The target is 3-oxoacyl-ACP reductase from Pseudomonadota.

Target sequence: MPGKLEGKVAIVTGSGRGVGRCTALLMAKEGAKVVIADNGSQVDGSGASSGPAEAVAAEISVAGGTAMAVACDVSDWDDAKALIEAPIKEWGKLDILVNNAGNFRANNIANVSRADWDALRRVHMDGMMHTSHFAAQHWKERSEYGRLINFTSDSFMSGVPDTFAYAAAKGAVVGMTRAIANAMVNYNVTANCLTQASMTRMADSYYPDAEIKPSDDAPPDQRPDTVPPLIVYLASPEAAGISGRIFGSYGYKYIRWSEPRHEAALKSRDNEPWDLDYLFSHFSETLGKDLDLKKDLRWPLESLDQDTGTAEIDNWKKTI

Starting minibinder sequence: VDYDDPDDIFRADMKWYLKIARKIIKKEGGNPSEETKTLIRVMLQEAYAVYQIHKQDHEIRKKQ

The predicted pose of the binder on its target:
């Protein structure tokens, strides 16, 4: 039977390792020609190498698929342009762009450095804008087939305090994805994003030189190969009616996040200009109804005090 | 792991994450740096965020 992406041309950024590598492998197995784009950076954005991308491309070729490696720093405008042009020159088109390239640095609003802010912004926000910009130009001209799939993070919703700059950058990805989806709807292009569990990737960063990474020894439902099937679906012709959405991959579950909508409103009295006293006397029963700071901001580690049936968790909370 | 029980998923996930945290602490001689403590805290904070996702999914699917 033909693969799910037979005859498609794809780019996966950050595909020399991790989820990006697993995505590139599955896309190639499903009949896509795949560009393996990676600069070889570590999780925190340190270091650079083209070797991992070449290794993945060779792995695909040995398995009978079609791939080419491209060294690319997506935060660099000219690199991103060359990346998008490569499959167009070699294979005549680009159908699918997966923006997976990313880095991570822990920080809090009270201690974030300019360098950490810039490092996360450059890769996640600027990098996805660069590749998407050049892809969108091609798709607008071609008007036949386009699939943009962006990695965001549940951090944009959960507000994890020590992921401050990461959460900000990943929130920008959600906004960009929606704006691109609307702008490109008339060119047979869809744009969607997804969240994922990423804890094993962080653990891997402590063992950069290990032959067997923690992710290699993770339970099957926490391995990076649980994510690509969702990406393949969103990249496929079957997903032509899906755009502007946020999905999530969490082991053996996929979810679709709801869209923001109004849930409370207040109108000025009698269509008159706003009266401040009127606003102050009506806010709590309208816009402020059911808001409870103690209940709404329950994202500290002490919320892990709930009985989950294991004393081991309770002991580790005390250590951290 | 019972994927229809978000508490069971969370317990299994935490067992794995705590195993990794123990290895990281041991690699630093039982006295992890402040940067290492922060990374472990982020890992556990994200584990809790994932738990909330599984709870919400369970509630949604119950209504279906």
């Amino acid at each position: 039977m033909p693969g799910k992406l037979e005859g498609k041309v794809a780019i996966v950024t950050g595909s020399g390792r991790g989820v990006g590598r697993c995505t590139a492998l599955l896309m190639a197995k499903e009949g896509a020609k795949v560009v393996i784009a990676d600069n070889g950076s570590q999780v925190d954005g340190s270091g650079a190498s083209s070797g991992p991308a070449e290794a993945v491309a060779a792995e695909i070729s040995v398995a009978g698929g079609t791939a080419m490696a491209v060294a690319c720093d997506v935060s660099d405008w000219d690199d991103a342009k060359a990346l998008i042009e490569a499959p167009i020159k070699e294979w005549g088109k680009l159908d699918i762009l997966v923006n997976n390239a990313g880095n991570f640095r822990a920080n809090n609003i009270a201690n974030v450095s300019r360098a950490d802010w810039d490092a996360l912004r450059r890769v996640h926000m600027d990098g996805m804008m660069h590749t998407s910009h050049f892809a969108a130009q091609h798709w607008k001209e071609r008007s036949e087939y386009g699939r943009l799939i962006n990695f965001t993070s549940d951090s944009f919703m959960s507000g994890v305090p020590d992921t401050f700059a990461y959460a900000a950058a990943k929130g920008a990805v959600v906004g960009m994805t929606r704006a691109i989806a609307n702008a490109m709807v008339n060119y047979n292009v869809t744009a969607n994003c997804l969240t994922q569990a990423s804890m094993t990737r962080m653990a891997d960063s402590y063992y950069p030189d290990a032959e067997i990474k923690p992710s290699d020894d993770a339970p099957p439902d926490q391995r990076p190969d649980t994510v690509p099937p969702l990406i393949v679906y969103l990249a496929s012709p079957e997903a032509a009616g899906i755009s502007g959405r946020i999905f999530g991959s969490y082991g053996y579950k996929y979810i679709r996040w709801s869209e923001p909508r109004h849930e409370a409103a207040l109108k000025s009295r009698d269509n008159e200009p706003w009266d401040l006293d009127y606003l102050f006397s009506h806010f709590s029963e309208t816009l402020g109804k059911d808001l409870d700071l103690k209940k709404d901001l329950r994202w500290p580690l002490e919320s892990l005090d709930q009985d989950t049936g294991t004393a081991e968790i309770d002991n580790w909370k005390k250590t951290i | 792991v019972d994927y229809d029980d978000p508490d069971d998923i969370f317990r299994a996930d935490m067992k794995w994450y705590l195993k990794i945290a123990r290895k990281i602490i041991k690699k630093e001689g039982g006295n992890p740096s402040e940067e290492t403590k922060t990374l472990i805290r982020v890992m556990l904070q994200e584990a809790y965020a994932v738990y909330q996702i599984h709870k919400q999914d369970h509630e949604i699917r119950k209504k279906q």

Every structure and outcome described here is a computed prediction, not a laboratory measurement.

## Step 1: positions 24 and 53

In silico, the affinity of the I24→T, I53→Y variant is on par with the start, which remains the working design. Threonine keeps isoleucine's contact with target Y206 and adds a backbone hydrogen bond to target Y207. The larger Y53 still meets target W257 but loses the target's D154 and Y250.

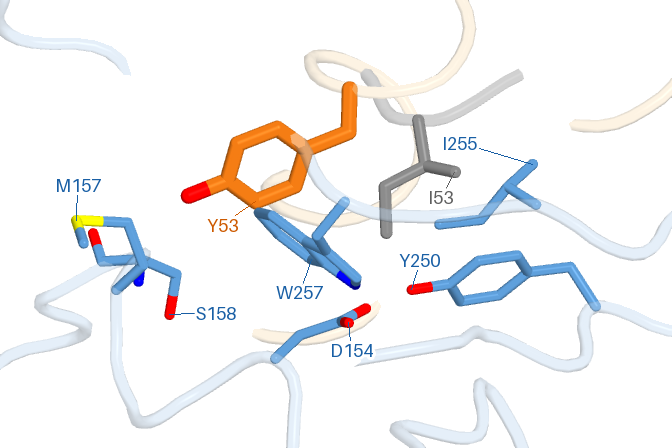
I53→Y among target D154, Y250 and W257, with the old side chain gray, the new one orange and target residues blue. The close-ups each come from a single predicted structure, whose polar contacts are dashed; the description keeps to bonds found in a majority of the models.

## Step 2: positions 23 and 42

Predicted binding improves after K23→T and V42→A, and both mutations are carried forward. Binder position 23 trades a glancing touch on target Y207 for packing against target I212. Alanine keeps only valine's contact with target D162, while binder T38 and L39 gain contacts nearby. A smaller side chain may let the second helix settle closer, though neither mutation is tested alone.

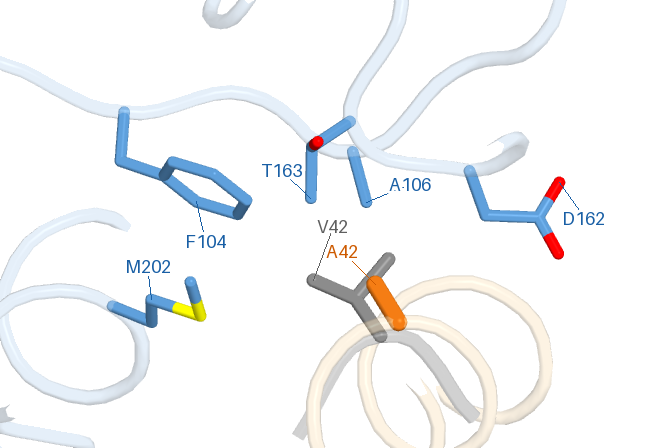
V42→A beside target F104, D162 and M202.

## Step 3: positions 13, 16 and 46

Benchmarked against the working design, the D13→N, W16→Y, E46→H variant ranks about equally for predicted binding and is set aside. N13 and H46 replace like-charge encounters with hydrogen bonds to target D221 and D154, respectively, and Y16 keeps tryptophan's partners. The chemistry looks favorable, so the contacts do not explain the tie.

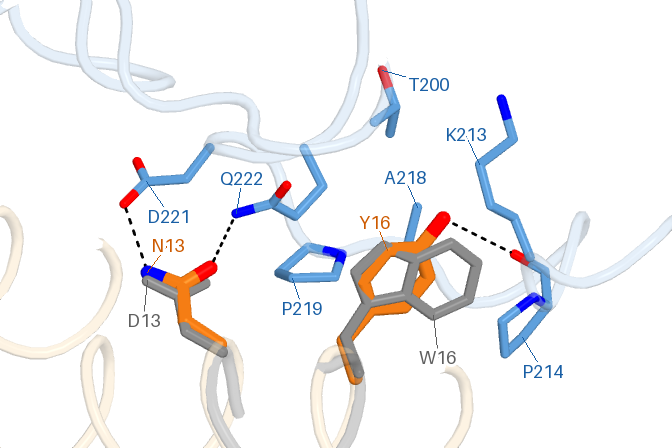
W16→Y and D13→N near target P214, P219, D221 and Q222.

## Step 4: positions 17 and 46

For Y17→F with E46→F, the computed verdict is neutral, and neither is kept. Both phenylalanines rest against target M199, but hydrogen bonds to target Q222 and S155 disappear. Removing an acid from beside target D154 may offset those losses.

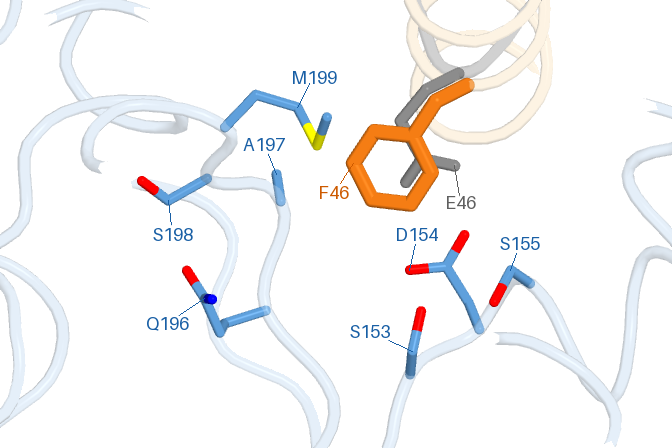
E46→F among target D154, S155, A197 and M199.

## Step 5: positions 18 and 40

L18→M and I40→Y leave the binder's predicted potency about the same, so the working design stands. Methionine retains target E312 and W316 but releases target I313. Tyrosine picks up that residue while giving up the target's W316 and I320, apparently an even exchange of hydrophobic contacts.

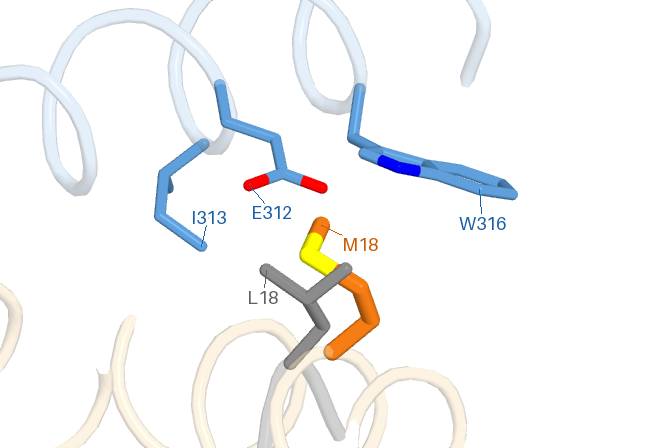
L18→M beside target E312, I313 and W316.

## Step 6: positions 16, 40 and 61

Relative to the working design, W16→Y, I40→L and R61→L make the modelled interaction stronger, and all three are adopted. Y16 now reaches target M199 and hydrogen-bonds to target T200, which it does not do in step 3. L61 lies against target K253, where arginine had placed a second positive charge. L40 has no lasting target contact. Relief of repulsion and the new hydrogen bond are both plausible contributors.

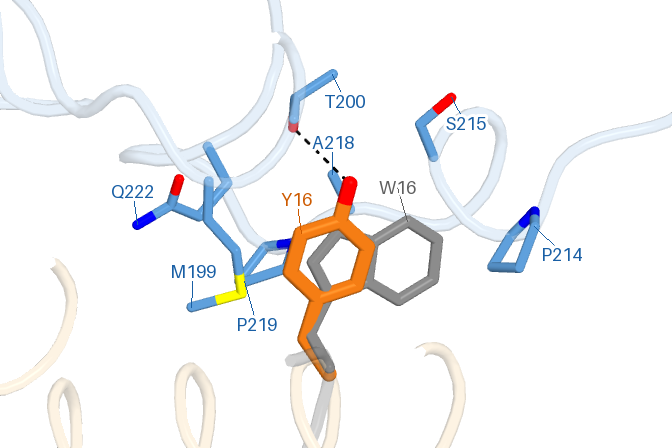
W16→Y among target M199, T200, P219 and Q222.

## Step 7: positions 16 and 18

With Y16→Q and L18→D, computed affinity is level with the working design, which stays. Glutamine loses the ring's contacts with target A218, P219 and Q222, and hydrogen-bonds to target S215 instead of T200, perhaps in compensation. D18 touches target I313, as leucine does.

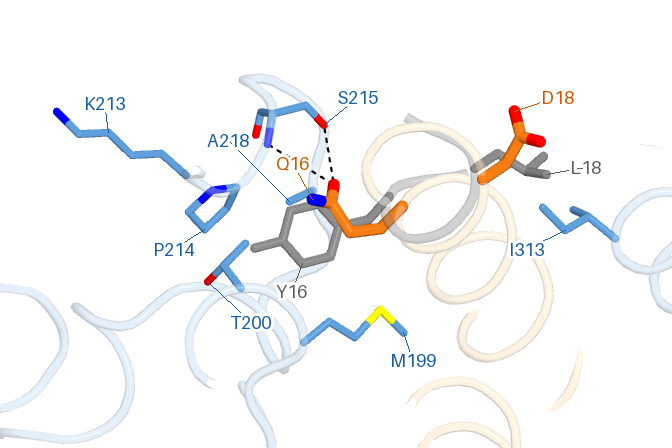
Y16→Q and L18→D with target M199, T200, S215 and I313.

## Step 8: positions 3, 20 and 42

After Y3→D, I20→F and A42→R, predicted binding falls sharply, and the variant is dropped. D3 loses tyrosine's hold on target P220 and Y252. F20 leaves target M199 for target Y207 and P214, and R42 extends toward the target's F104, T163 and M202. Losing an aromatic anchor or crowding a long, charged side chain into alanine's place could each be costly.

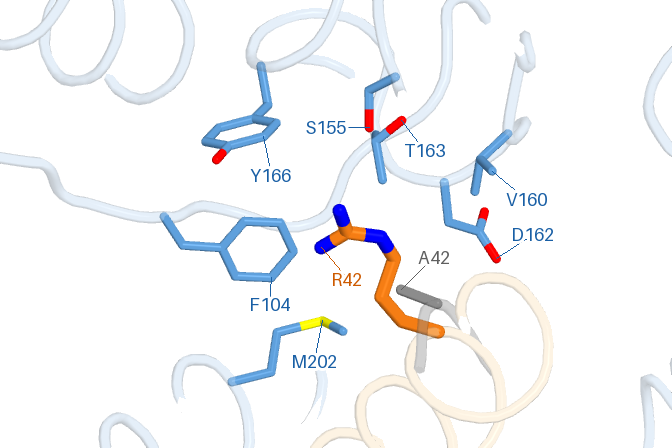
A42→R among target F104, D162, T163 and M202.

## Step 9: positions 13, 23 and 56

The D13→N, T23→K, Q56→E variant ranks alongside the working design for predicted binding and is not retained. N13 again hydrogen-bonds to target D221 and Q222, K23 meets target I212, and position 56 stays off the interface. Binder Y16 loses target M199 and T200, possibly cancelling any benefit.

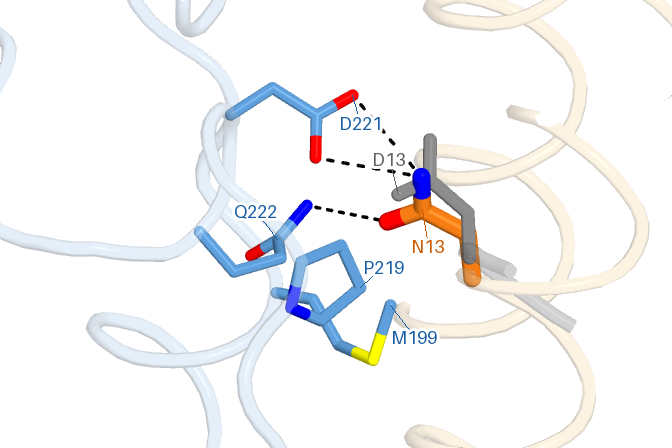
D13→N beside target P219, D221 and Q222.

## Step 10: positions 27 and 44

The predicted verdict on K27→L with L44→F is neutral, leaving the working design unchanged. L27 keeps target Y207 and adds target A210. Where L44 only grazes target L304, phenylalanine spreads across the target's S303, L304, T308 and K317. The binder's first helix loses contacts elsewhere, which may balance the added surface.

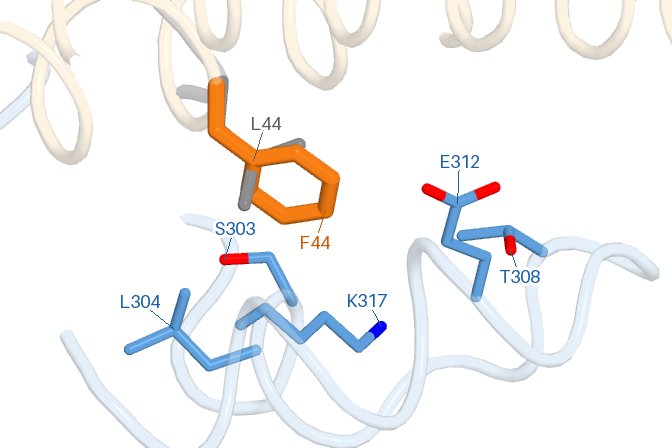
L44→F among target S303, L304, T308 and K317.

## Step 11: positions 11, 27 and 54

R11→I, K27→E and H54→D render the modelled binder neither more nor less potent, and none is kept. I11 loses target W316, while E27 hydrogen-bonds to target Y207. D54 forms a salt bridge with target K253 but gives up histidine's contacts with target D221 and Y250, so the charge pair seems to come at a price.

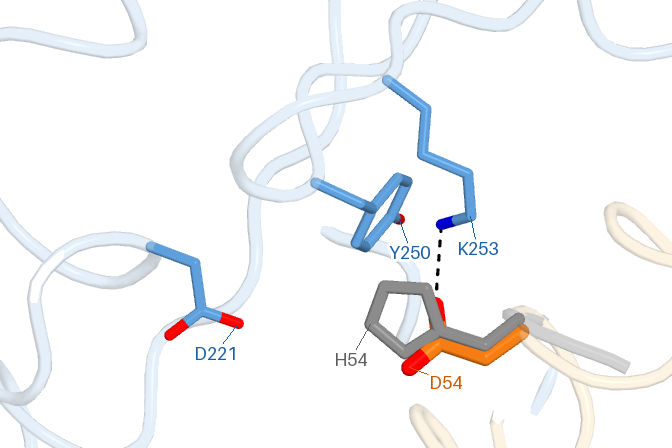
H54→D beside target D221, Y250 and K253.

## Step 12: positions 28 and 49

E28→L and A49→V make the predicted interaction weaker than the working design's, and both are discarded. Leucine cannot supply glutamate's hydrogen bond to target Y206 and moves onto target Y207. Valine keeps target W299 but also presses against the target's polar D154 and S158. Either the missing bond or nonpolar bulk beside polar groups could be responsible.

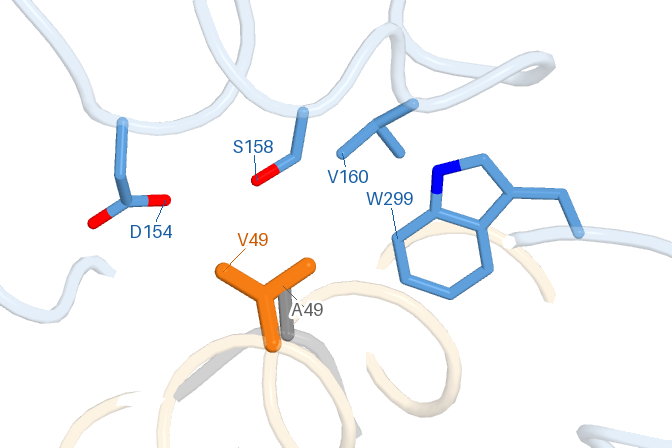
A49→V among target D154, S158 and W299.

## Step 13: positions 44 and 48

In silico, the L44→Y, Y48→G variant roughly matches the working design's affinity and does not replace it. Y44 settles against target L304 and hydrogen-bonds to target K317, while glycine forfeits the ring that lay on target W299. The two effects may cancel.

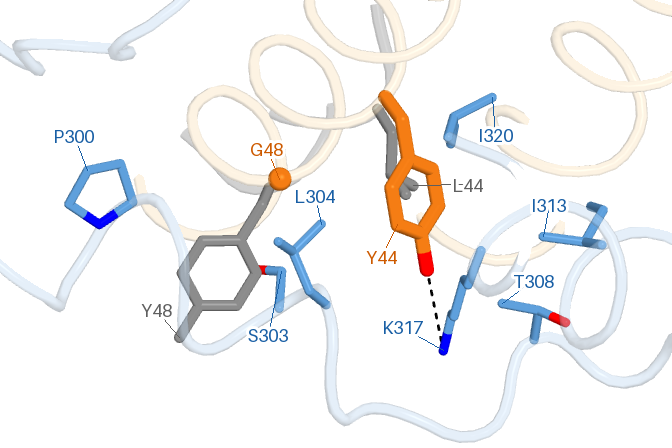
L44→Y and Y48→G near target P300, S303, L304 and K317.

## Step 14: positions 25 and 57

After I25→S and D57→T, binding is predicted to improve, and both join the working design. Position 25 makes no sustained target contact with either side chain. Threonine surrenders aspartate's salt bridge to target K253 but stays against that lysine and reaches target I255. Its methyl group may suit this partly nonpolar spot, although an indirect effect of S25 cannot be excluded.

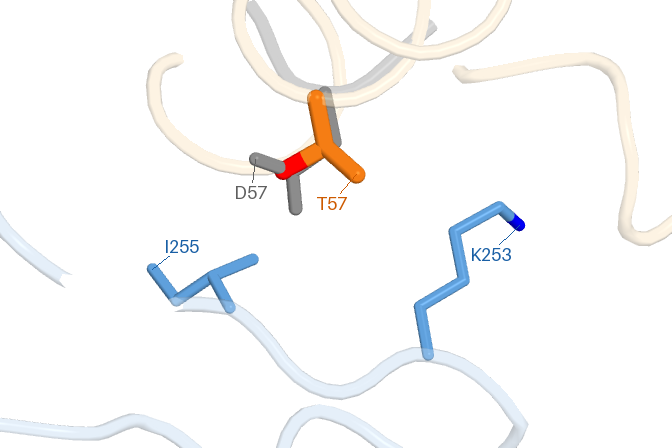
D57→T beside target K253 and I255.

## Step 15: positions 4, 40 and 53

Compared with the working design, the D4→E, L40→K, I53→K variant ranks far lower for predicted binding and is rejected. Position 4 still only brushes target K253, and position 40 remains without a stable partner. K53 keeps target Y250 and W257 but loses target D154, forming no salt bridge. Tyrosine also loses that contact in step 1 without an overall penalty, so burying a charge is a likelier explanation. K40 might also disturb the binder's own fold.

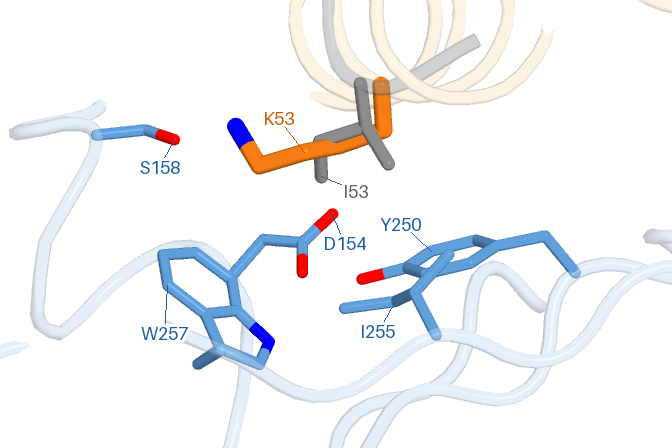
I53→K among target D154, Y250, I255 and W257.

## The resulting design

The best design comes from step 14 and carries W16→Y, K23→T, I25→S, I40→L, V42→A, D57→T and R61→L. Its predicted binding is far better than the start's, and its interface is modelled with confidence.

Final sequence: VDYDDPDDIFRADMKYYLKIARTISKKEGGNPSEETKTLLRAMLQEAYAVYQIHKQTHEILKKQ

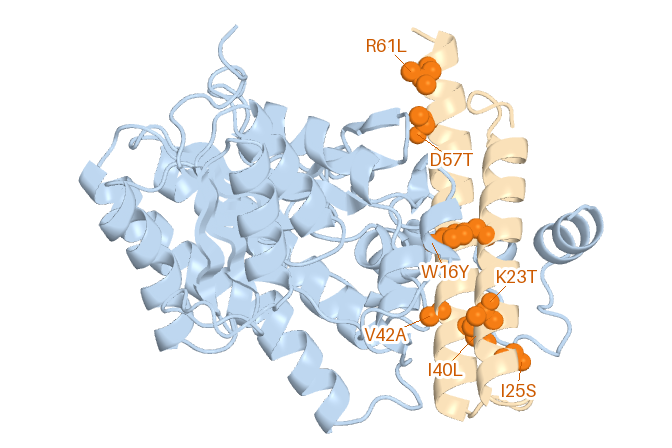
The final complex, with the target pale blue, the binder pale orange and side chains that differ from the start as orange spheres.

The predictions favor a largely hydrophobic interface with polar contacts around it. Binder Y16, Y17, I20, L39 and M43 cover the target surface around M199 and M202, while binder V50 and I53 meet target Y250 and binder Y3 rests on target Y252. Binder R41 and Q45 pair with target D162, and binder E28 hydrogen-bonds to target Y206. Several of these positions are never varied, so their roles rest on the structure alone.

Because mutations come in groups, individual preferences are inferences. The favored designs have small side chains at binder positions 42 and 49, a hydrophobic one at 53, a hydrogen-bonding one at 16, and uncharged residues at 57 and 61 that lie along target K253. Positions 18, 27, 44 and 46 tolerate varied chemistry. The predictions caution against combinations that put a positive charge at 42 or 53, strip the ring from 3, enlarge 49 or remove the hydrogen bond at 28.